# Nanobody design against a RidA family protein

The target was a RidA family protein from Betaproteobacteria.

Target sequence: MTSATIVRTNQKKNYSDSVEHNGVVYLRGCTPDDRSGDLADQTRQVLAGLDALLAAAGTSKSALLSATIYLRDIDEREKMNQLWSEWVDSNNVPARATVGVSGLGTSDCRIEISVTAAKLG

Starting nanobody, numbered sequentially along the chain: QVQLVESGGGLVQAGGSLRLSCAASGFTVSSYAMAWYRQAPGKEREWVAAISAILGITKYADSVKGRFTISRDNAKNTVYLQMNSLKPEDTAVYYCYVHPGRPYWGQGTQVTVSA

Co-folded model of the target and the binder:
């Protein structure tokens, strides 16, 4: 059943942590809190952050619909893929795009991931 | 089968502290993200805190940030919510939550903060 109500969690001046409408949850871009490490370290933080944000929105990675992965250096894609493959629910993989970008919020940020997920029940 | 049992609620004066426990069975707490929600009378259930699988990355609702801490003890298969600097607006039934393919909720534990 679809809901006409829009639910926003942790609404800030310019964004919400999550927005839910018609059974779909849209998460803000997730970036690493500690950016002192390499791509692998930052990717682990982002994937763990997605777990927490999805739980906060009442869903999980098993309900992912789409994922867009932004990399500061597209040549590091396979290193990110190794960690993604260990994390993703192999029975419920989302539609995914991976793109290289010229910049992320700070110069030491190497990865950002934005996802959507279904909210069932 | 998945079960979540909350405990540790009670009556406390403003400025006080409580620690809630969520004993889990039927799954390993470190395998899934887990969360605390709360529901005050006449209000919608709202998210409070979450902890990720494995790494234990934590996230908090803005209203509790700096006052509440979510943690887990893998050996006891239990998730905790340490609530400090409690305010009357924290009064609610607190629920533990996990979504290992579908949502599961505990029975809730009442927290009442008097002025």

All structures and binding effects described here were computed, and none was measured.

## CDR loops around the target helix

The first candidate carried histidine in place of both Leu55 (CDR2) and Tyr97 (CDR3), and was predicted to underperform the starting nanobody. Leu55 had rested against target Arg44 and Ala48. His55 kept Arg44 but left Ala48, reaching Leu83 and hydrogen bonding to Glu86 as the pose shifted. Tyr97 had covered target Ala55 and Gly58 and bonded to the backbone of Gly58 and Thr59, whereas His97 only grazed Thr59. Binder Tyr37 also lost its bond to Gly58, and binder Asp62 its salt bridge to target Lys12. These losses probably outweighed the new contacts, though neither change could be blamed alone.

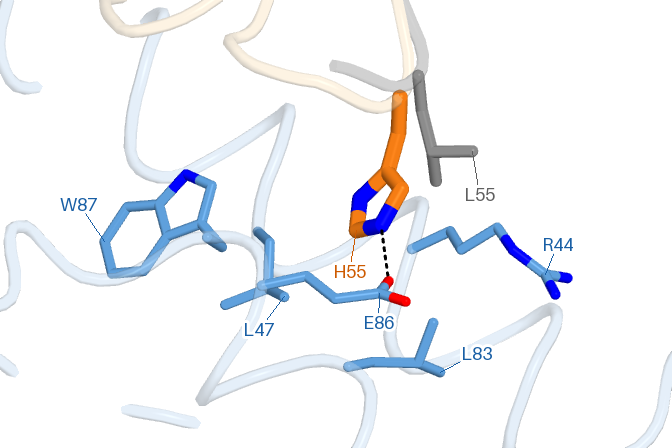
Histidine (orange) in place of Leu55 (gray), with the old binder laid onto the new pose and target Arg44, Leu83 and Glu86 in blue. Dashes in these pictures mark polar contacts in a single prediction; the text follows the consensus of the predictions, so the two can differ.

With methionine in place of Ala35 in CDR1, predicted recognition of the target was far poorer than in the working design, still the starting nanobody. Alanine had just brushed Ala55 on the target helix, and the variant could not be placed reliably. A long side chain probably had no room so close to the helix.

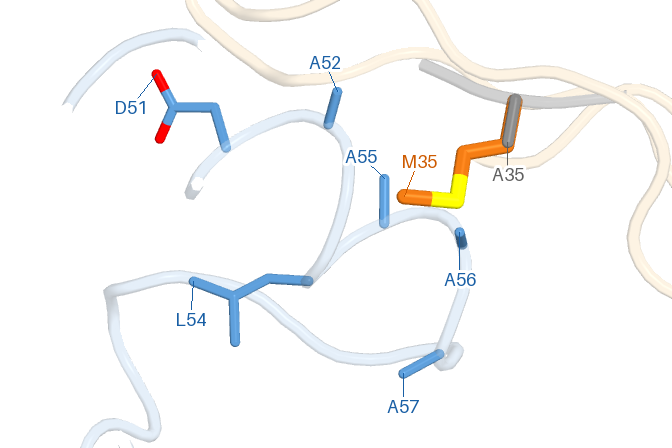
Methionine in place of Ala35, laid onto the earlier pose, with target Ala52, Ala55 and Ala56.

The candidate with tyrosine in place of Pro103 in CDR3 was expected to bind much less strongly. Proline had made only glancing contact with target Leu120, and no dependable complex emerged with tyrosine. Proline restricts the backbone, so its value may have lain in shaping the loop.

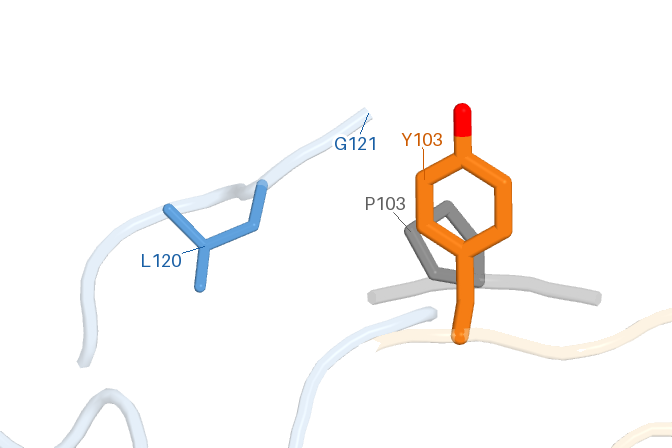
Tyrosine in place of Pro103, with target Leu120 and Gly121.

With leucine in place of Met34 in CDR1, the modelled association was far weaker than in the working design. Methionine had been only marginally in contact with target Ala55, which did not explain why the variant's position became uncertain. This residue usually points into a nanobody's core, so the change may have disturbed the support beneath CDR1.

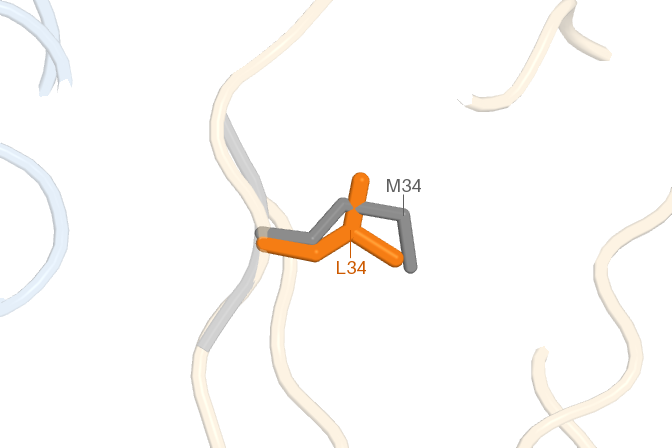
Leucine in place of Met34, with no target residue close enough to be drawn.

## CDR3 and the helix-facing side chains

The predicted effect of tryptophan in place of Pro103 was negative. Where proline had skimmed target Leu120, the indole lay against Gly121, but binder Tyr97 lost its contact with target Ala55. This was a milder setback than tyrosine had been, yet both results suggested that proline suited the loop better than an aromatic ring.

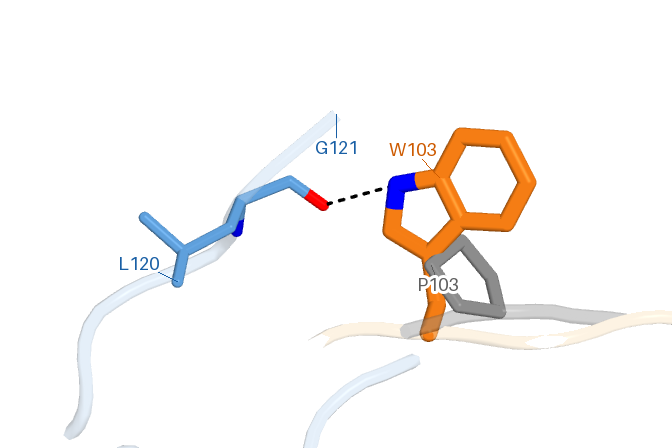
Tryptophan in place of Pro103, with target Leu120 and Gly121.

A candidate carrying proline in place of Ala35 and glycine in place of Ala50 (CDR2) fell far below the working design in predicted binding. The alanines had met target Ala55 and Ala52 respectively, the former only lightly, and the variant found no convincing placement. Proline can distort a strand, while glycine removes a methyl group and loosens the backbone. Either or both could have been responsible.

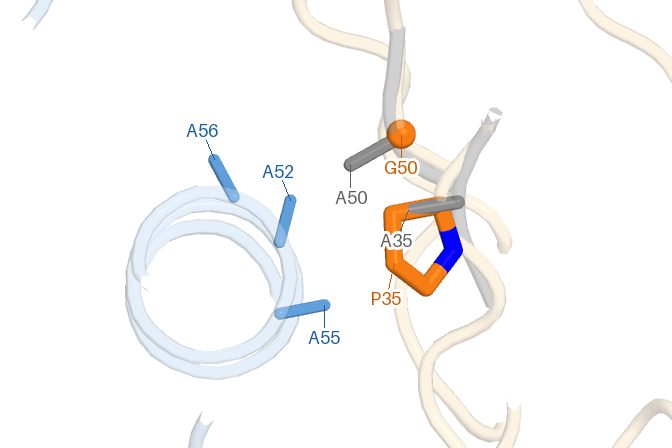
Proline in place of Ala35 and glycine in place of Ala50, laid onto the earlier pose, with target Ala52, Ala55 and Ala56.

With asparagine in place of Gly101 in CDR3, computed recognition of the target improved. Glycine had made no lasting contact. Asparagine lightly touched target Ser62, and binder Lys59 gained a contact with target Leu53. A small polar group suited a serine neighbour, but so faint a contact hardly explained the gain, and a steadier loop may have contributed. The working design now included Asn101.

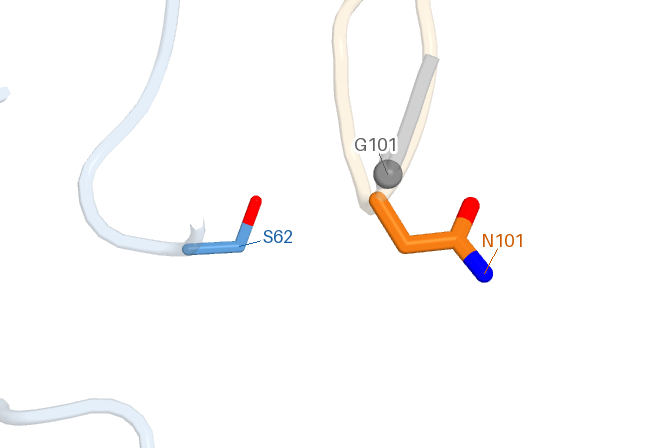
Asparagine in place of Gly101, with target Ser62.

The variant with leucine in place of Ala33 (CDR1) and arginine in place of Leu55 was predicted to bind much less strongly. Binder Ala33 had sat against target Asp51, and Leu55 against Arg44 and Ala48. The new complex could not be modelled with any certainty. Leucine may have crowded the helix, and arginine may have been repelled by target Arg44, but their effects were not separated.

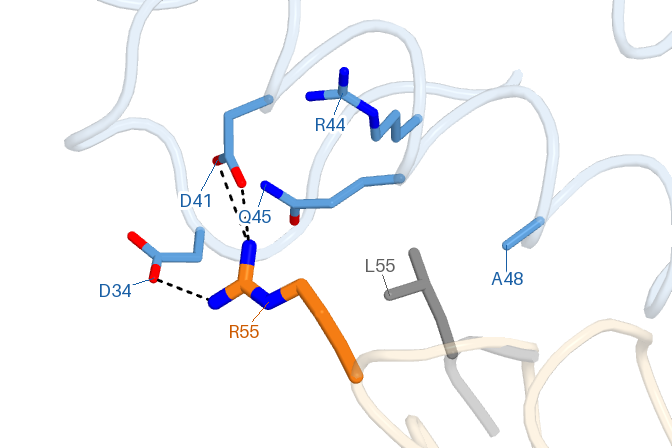
Arginine in place of Leu55, with target Asp41, Arg44, Gln45 and Ala48.

With aspartate in place of Tyr97, the computed interaction was far weaker than in the working design. The tyrosine ring had covered target Ala55 and Gly58, with hydrogen bonds to the nearby backbone, and aspartate left no reliable binding arrangement. It probably offered too little nonpolar surface and put a poorly compensated charge near backbone carbonyls.

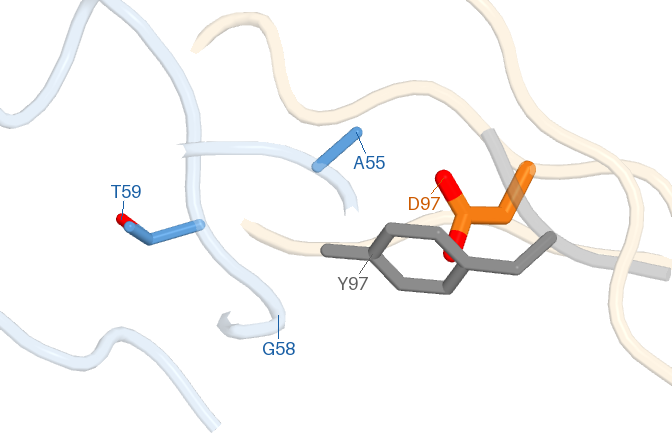
Aspartate in place of Tyr97, with target Ala55, Gly58 and Thr59.

## The helix face and the loop after it

The effect of valine in place of Ile57 in CDR2 was about neutral in the predictions. Isoleucine had reached target Gln45 and Ala48, while the shorter valine kept only Ala48. The Gln45 contact therefore seemed to add little, and the working design retained isoleucine.

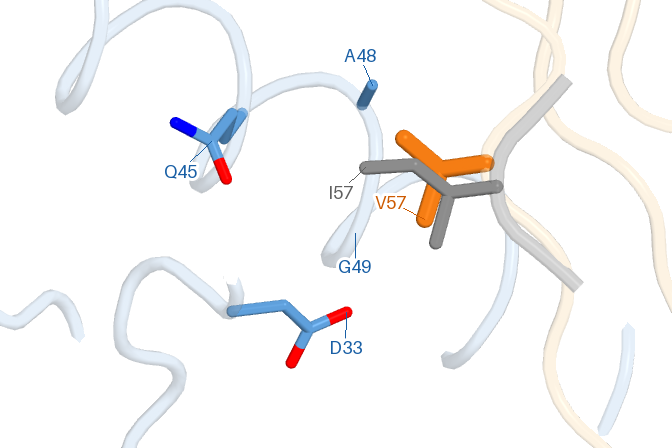
Valine in place of Ile57, with target Gln45, Ala48 and Gly49.

Carrying lysine in place of Ala33, the nanobody was predicted to underperform the working design by a wide margin. Alanine had fitted against target Asp51, which might have seemed a natural partner for a positive charge, but no trustworthy complex formed in the model. Together with the earlier leucine candidate, this suggested that space mattered more here than charge pairing.

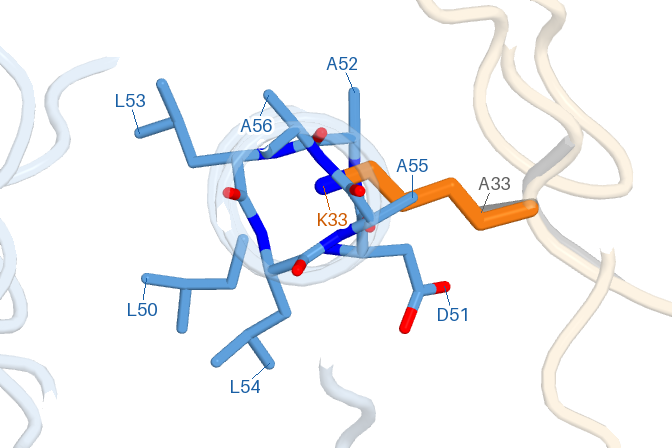
Lysine in place of Ala33, laid onto the earlier pose, with target Asp51, Ala52 and Ala55.

With phenylalanine in place of Tyr97, predicted recognition was greatly improved over the working design. The ring still lay on target Ala55 and Gly58, while the hydrogen bonds to the backbone of Gly58 and Thr59 disappeared. Those bonds may not have repaid the cost of taking the hydroxyl out of water. A preference for a nonpolar ring also fitted the histidine and aspartate results. Phe97 joined Asn101 in the working design.

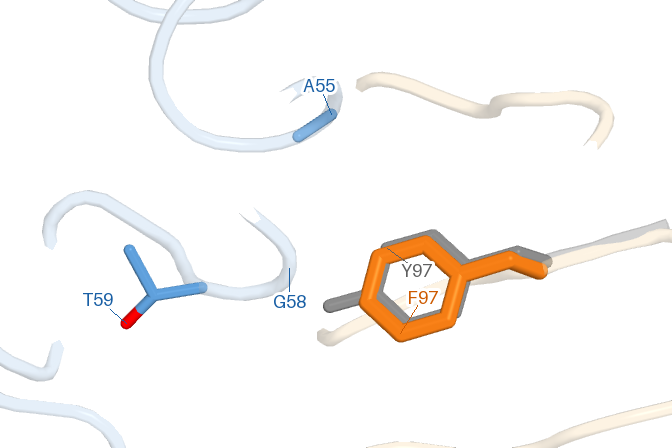
Phenylalanine in place of Tyr97, with target Ala55, Gly58 and Thr59.

The candidate with tyrosine in place of Ala50 was expected to bind far less strongly. Binder Ala50 had directly faced target Ala52, and with tyrosine the nanobody had no well-defined position. Two facing methyl groups left little space, so the ring probably held the surfaces apart.

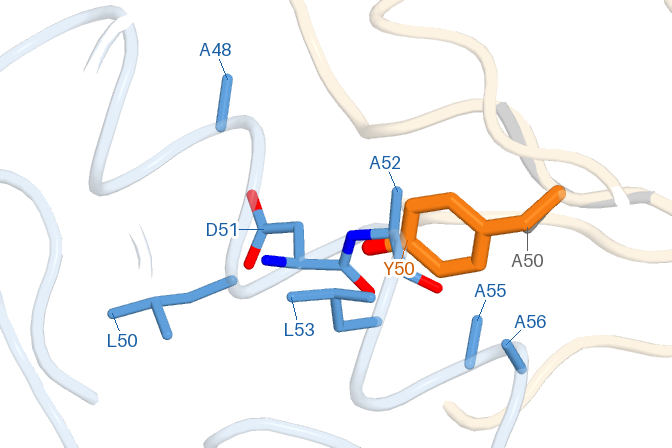
Tyrosine in place of Ala50, laid onto the earlier pose, with target Ala48, Asp51, Ala52 and Ala55.

## CDR2 and its neighbouring loops

With valine in place of Ala35 and isoleucine in place of Ala53 (CDR2), the modelled association was much weaker than in the working design. Ala35 had by then settled against target Ala55, and valine extended that contact to Ala56. Ile53 only grazed target Asp51, as alanine had. Meanwhile, binder His99 lost its backbone hydrogen bond to target Ser60. Added bulk may have nudged the nanobody out of position, though the responsible change was not isolated.

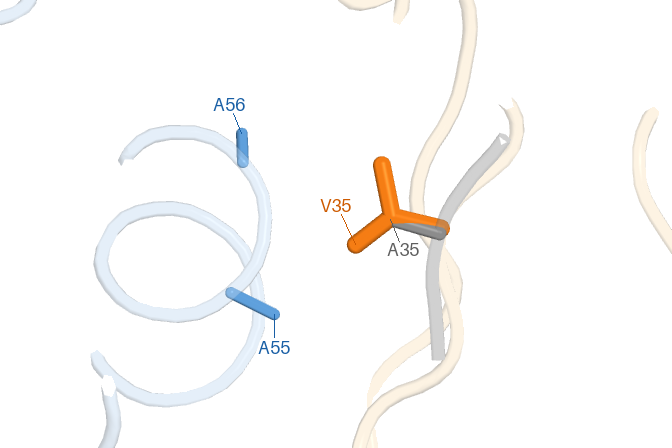
Valine in place of Ala35, with target Ala55 and Ala56.

The combined effect of valine in place of Ile57 and leucine in place of Arg102 (CDR3) was predicted to be strongly negative. Ile57 had lain against target Gln45 and Ala48, Arg102 had made no persistent contact, and the variant could not be positioned with assurance. Since Val57 alone had been tolerated in an earlier working design, Leu102 was the likelier cause. The contacts did not show why, though arginine may have supported the loop's shape.

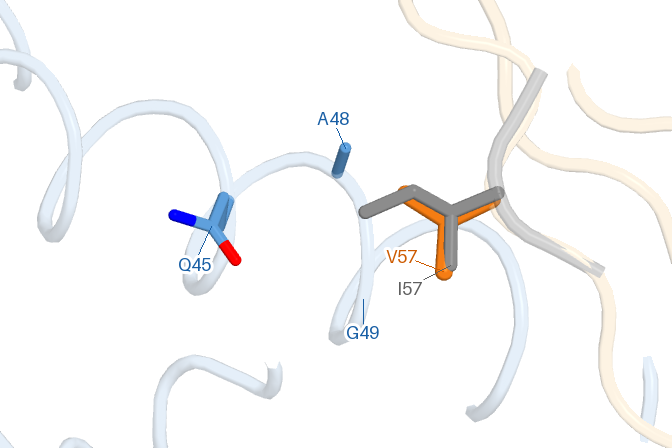
Valine in place of Ile57, laid onto the earlier pose, with target Gln45, Ala48 and Gly49.

A candidate carrying glycine in place of Ala53 and leucine in place of Lys59, both in CDR2, outperformed the working design in predicted binding. Glycine gave up a faint contact with target Asp51. Leucine kept lysine's contacts with target Ala52 and Leu53 without putting a positive charge near target Arg28, and binder Leu55 gained a contact with target Gln45. Relief of repulsion at a nonpolar patch was a plausible reason, but glycine may also have let the loop settle. Both changes were kept.

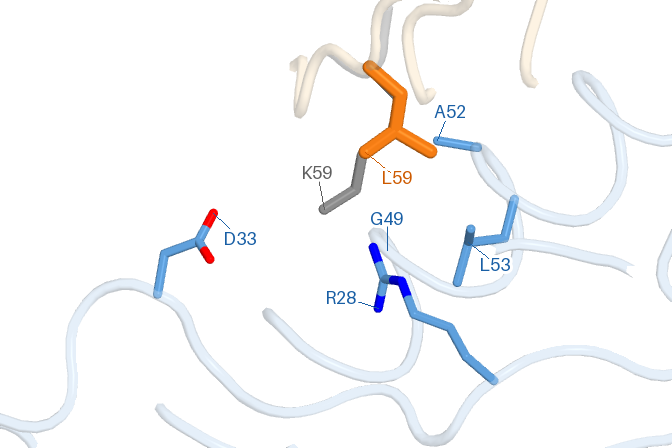
Leucine in place of Lys59, with target Arg28, Ala52 and Leu53.

## The interface as a whole

The best design combined Gly53, Leu59, Phe97 and Asn101. It was predicted to bind far better than the starting nanobody, and its interface was modelled with confidence.

Final sequence: QVQLVESGGGLVQAGGSLRLSCAASGFTVSSYAMAWYRQAPGKEREWVAAISGILGITLYADSVKGRFTISRDNAKNTVYLQMNSLKPEDTAVYYCFVHPNRPYWGQGTQVTVSA

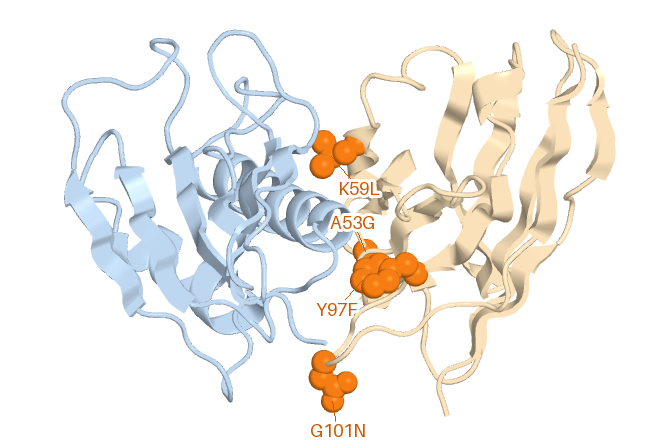
The whole final complex, with the target in pale blue, the binder in pale orange and the side chains that differ from the start as orange spheres.

The predictions favored a close, largely nonpolar fit to the target helix from Arg44 to Ala56. Small alanines at binder positions 33, 35 and 50 faced target Asp51, Ala55 and Ala52. Aliphatic Leu55, Ile57 and Leu59 covered the stretch from target Arg44 to Leu53, with valine also tolerated on its own at 57. Position 97 did best with a nonpolar aromatic ring over target Ala55 and Gly58, and asparagine was preferred to glycine at 101.

Other contacts persisted without being tested directly. Binder Trp47 lay against target Thr9 and Ala56, Tyr37 bonded to the backbone at the helix end, and His99 bonded to target Ser60. Binder Tyr60 and Asp62 made backbone hydrogen bonds with target Asn10, and Asp62 paired with target Lys12.

The predictions argued against bulk at binder positions 33, 35 and 50, polar or charged groups at 97, and probably positive charges facing target Arg28 or Arg44. They also favored keeping binder Met34, Pro103 and probably Arg102, even though these residues made little or no contact with the target.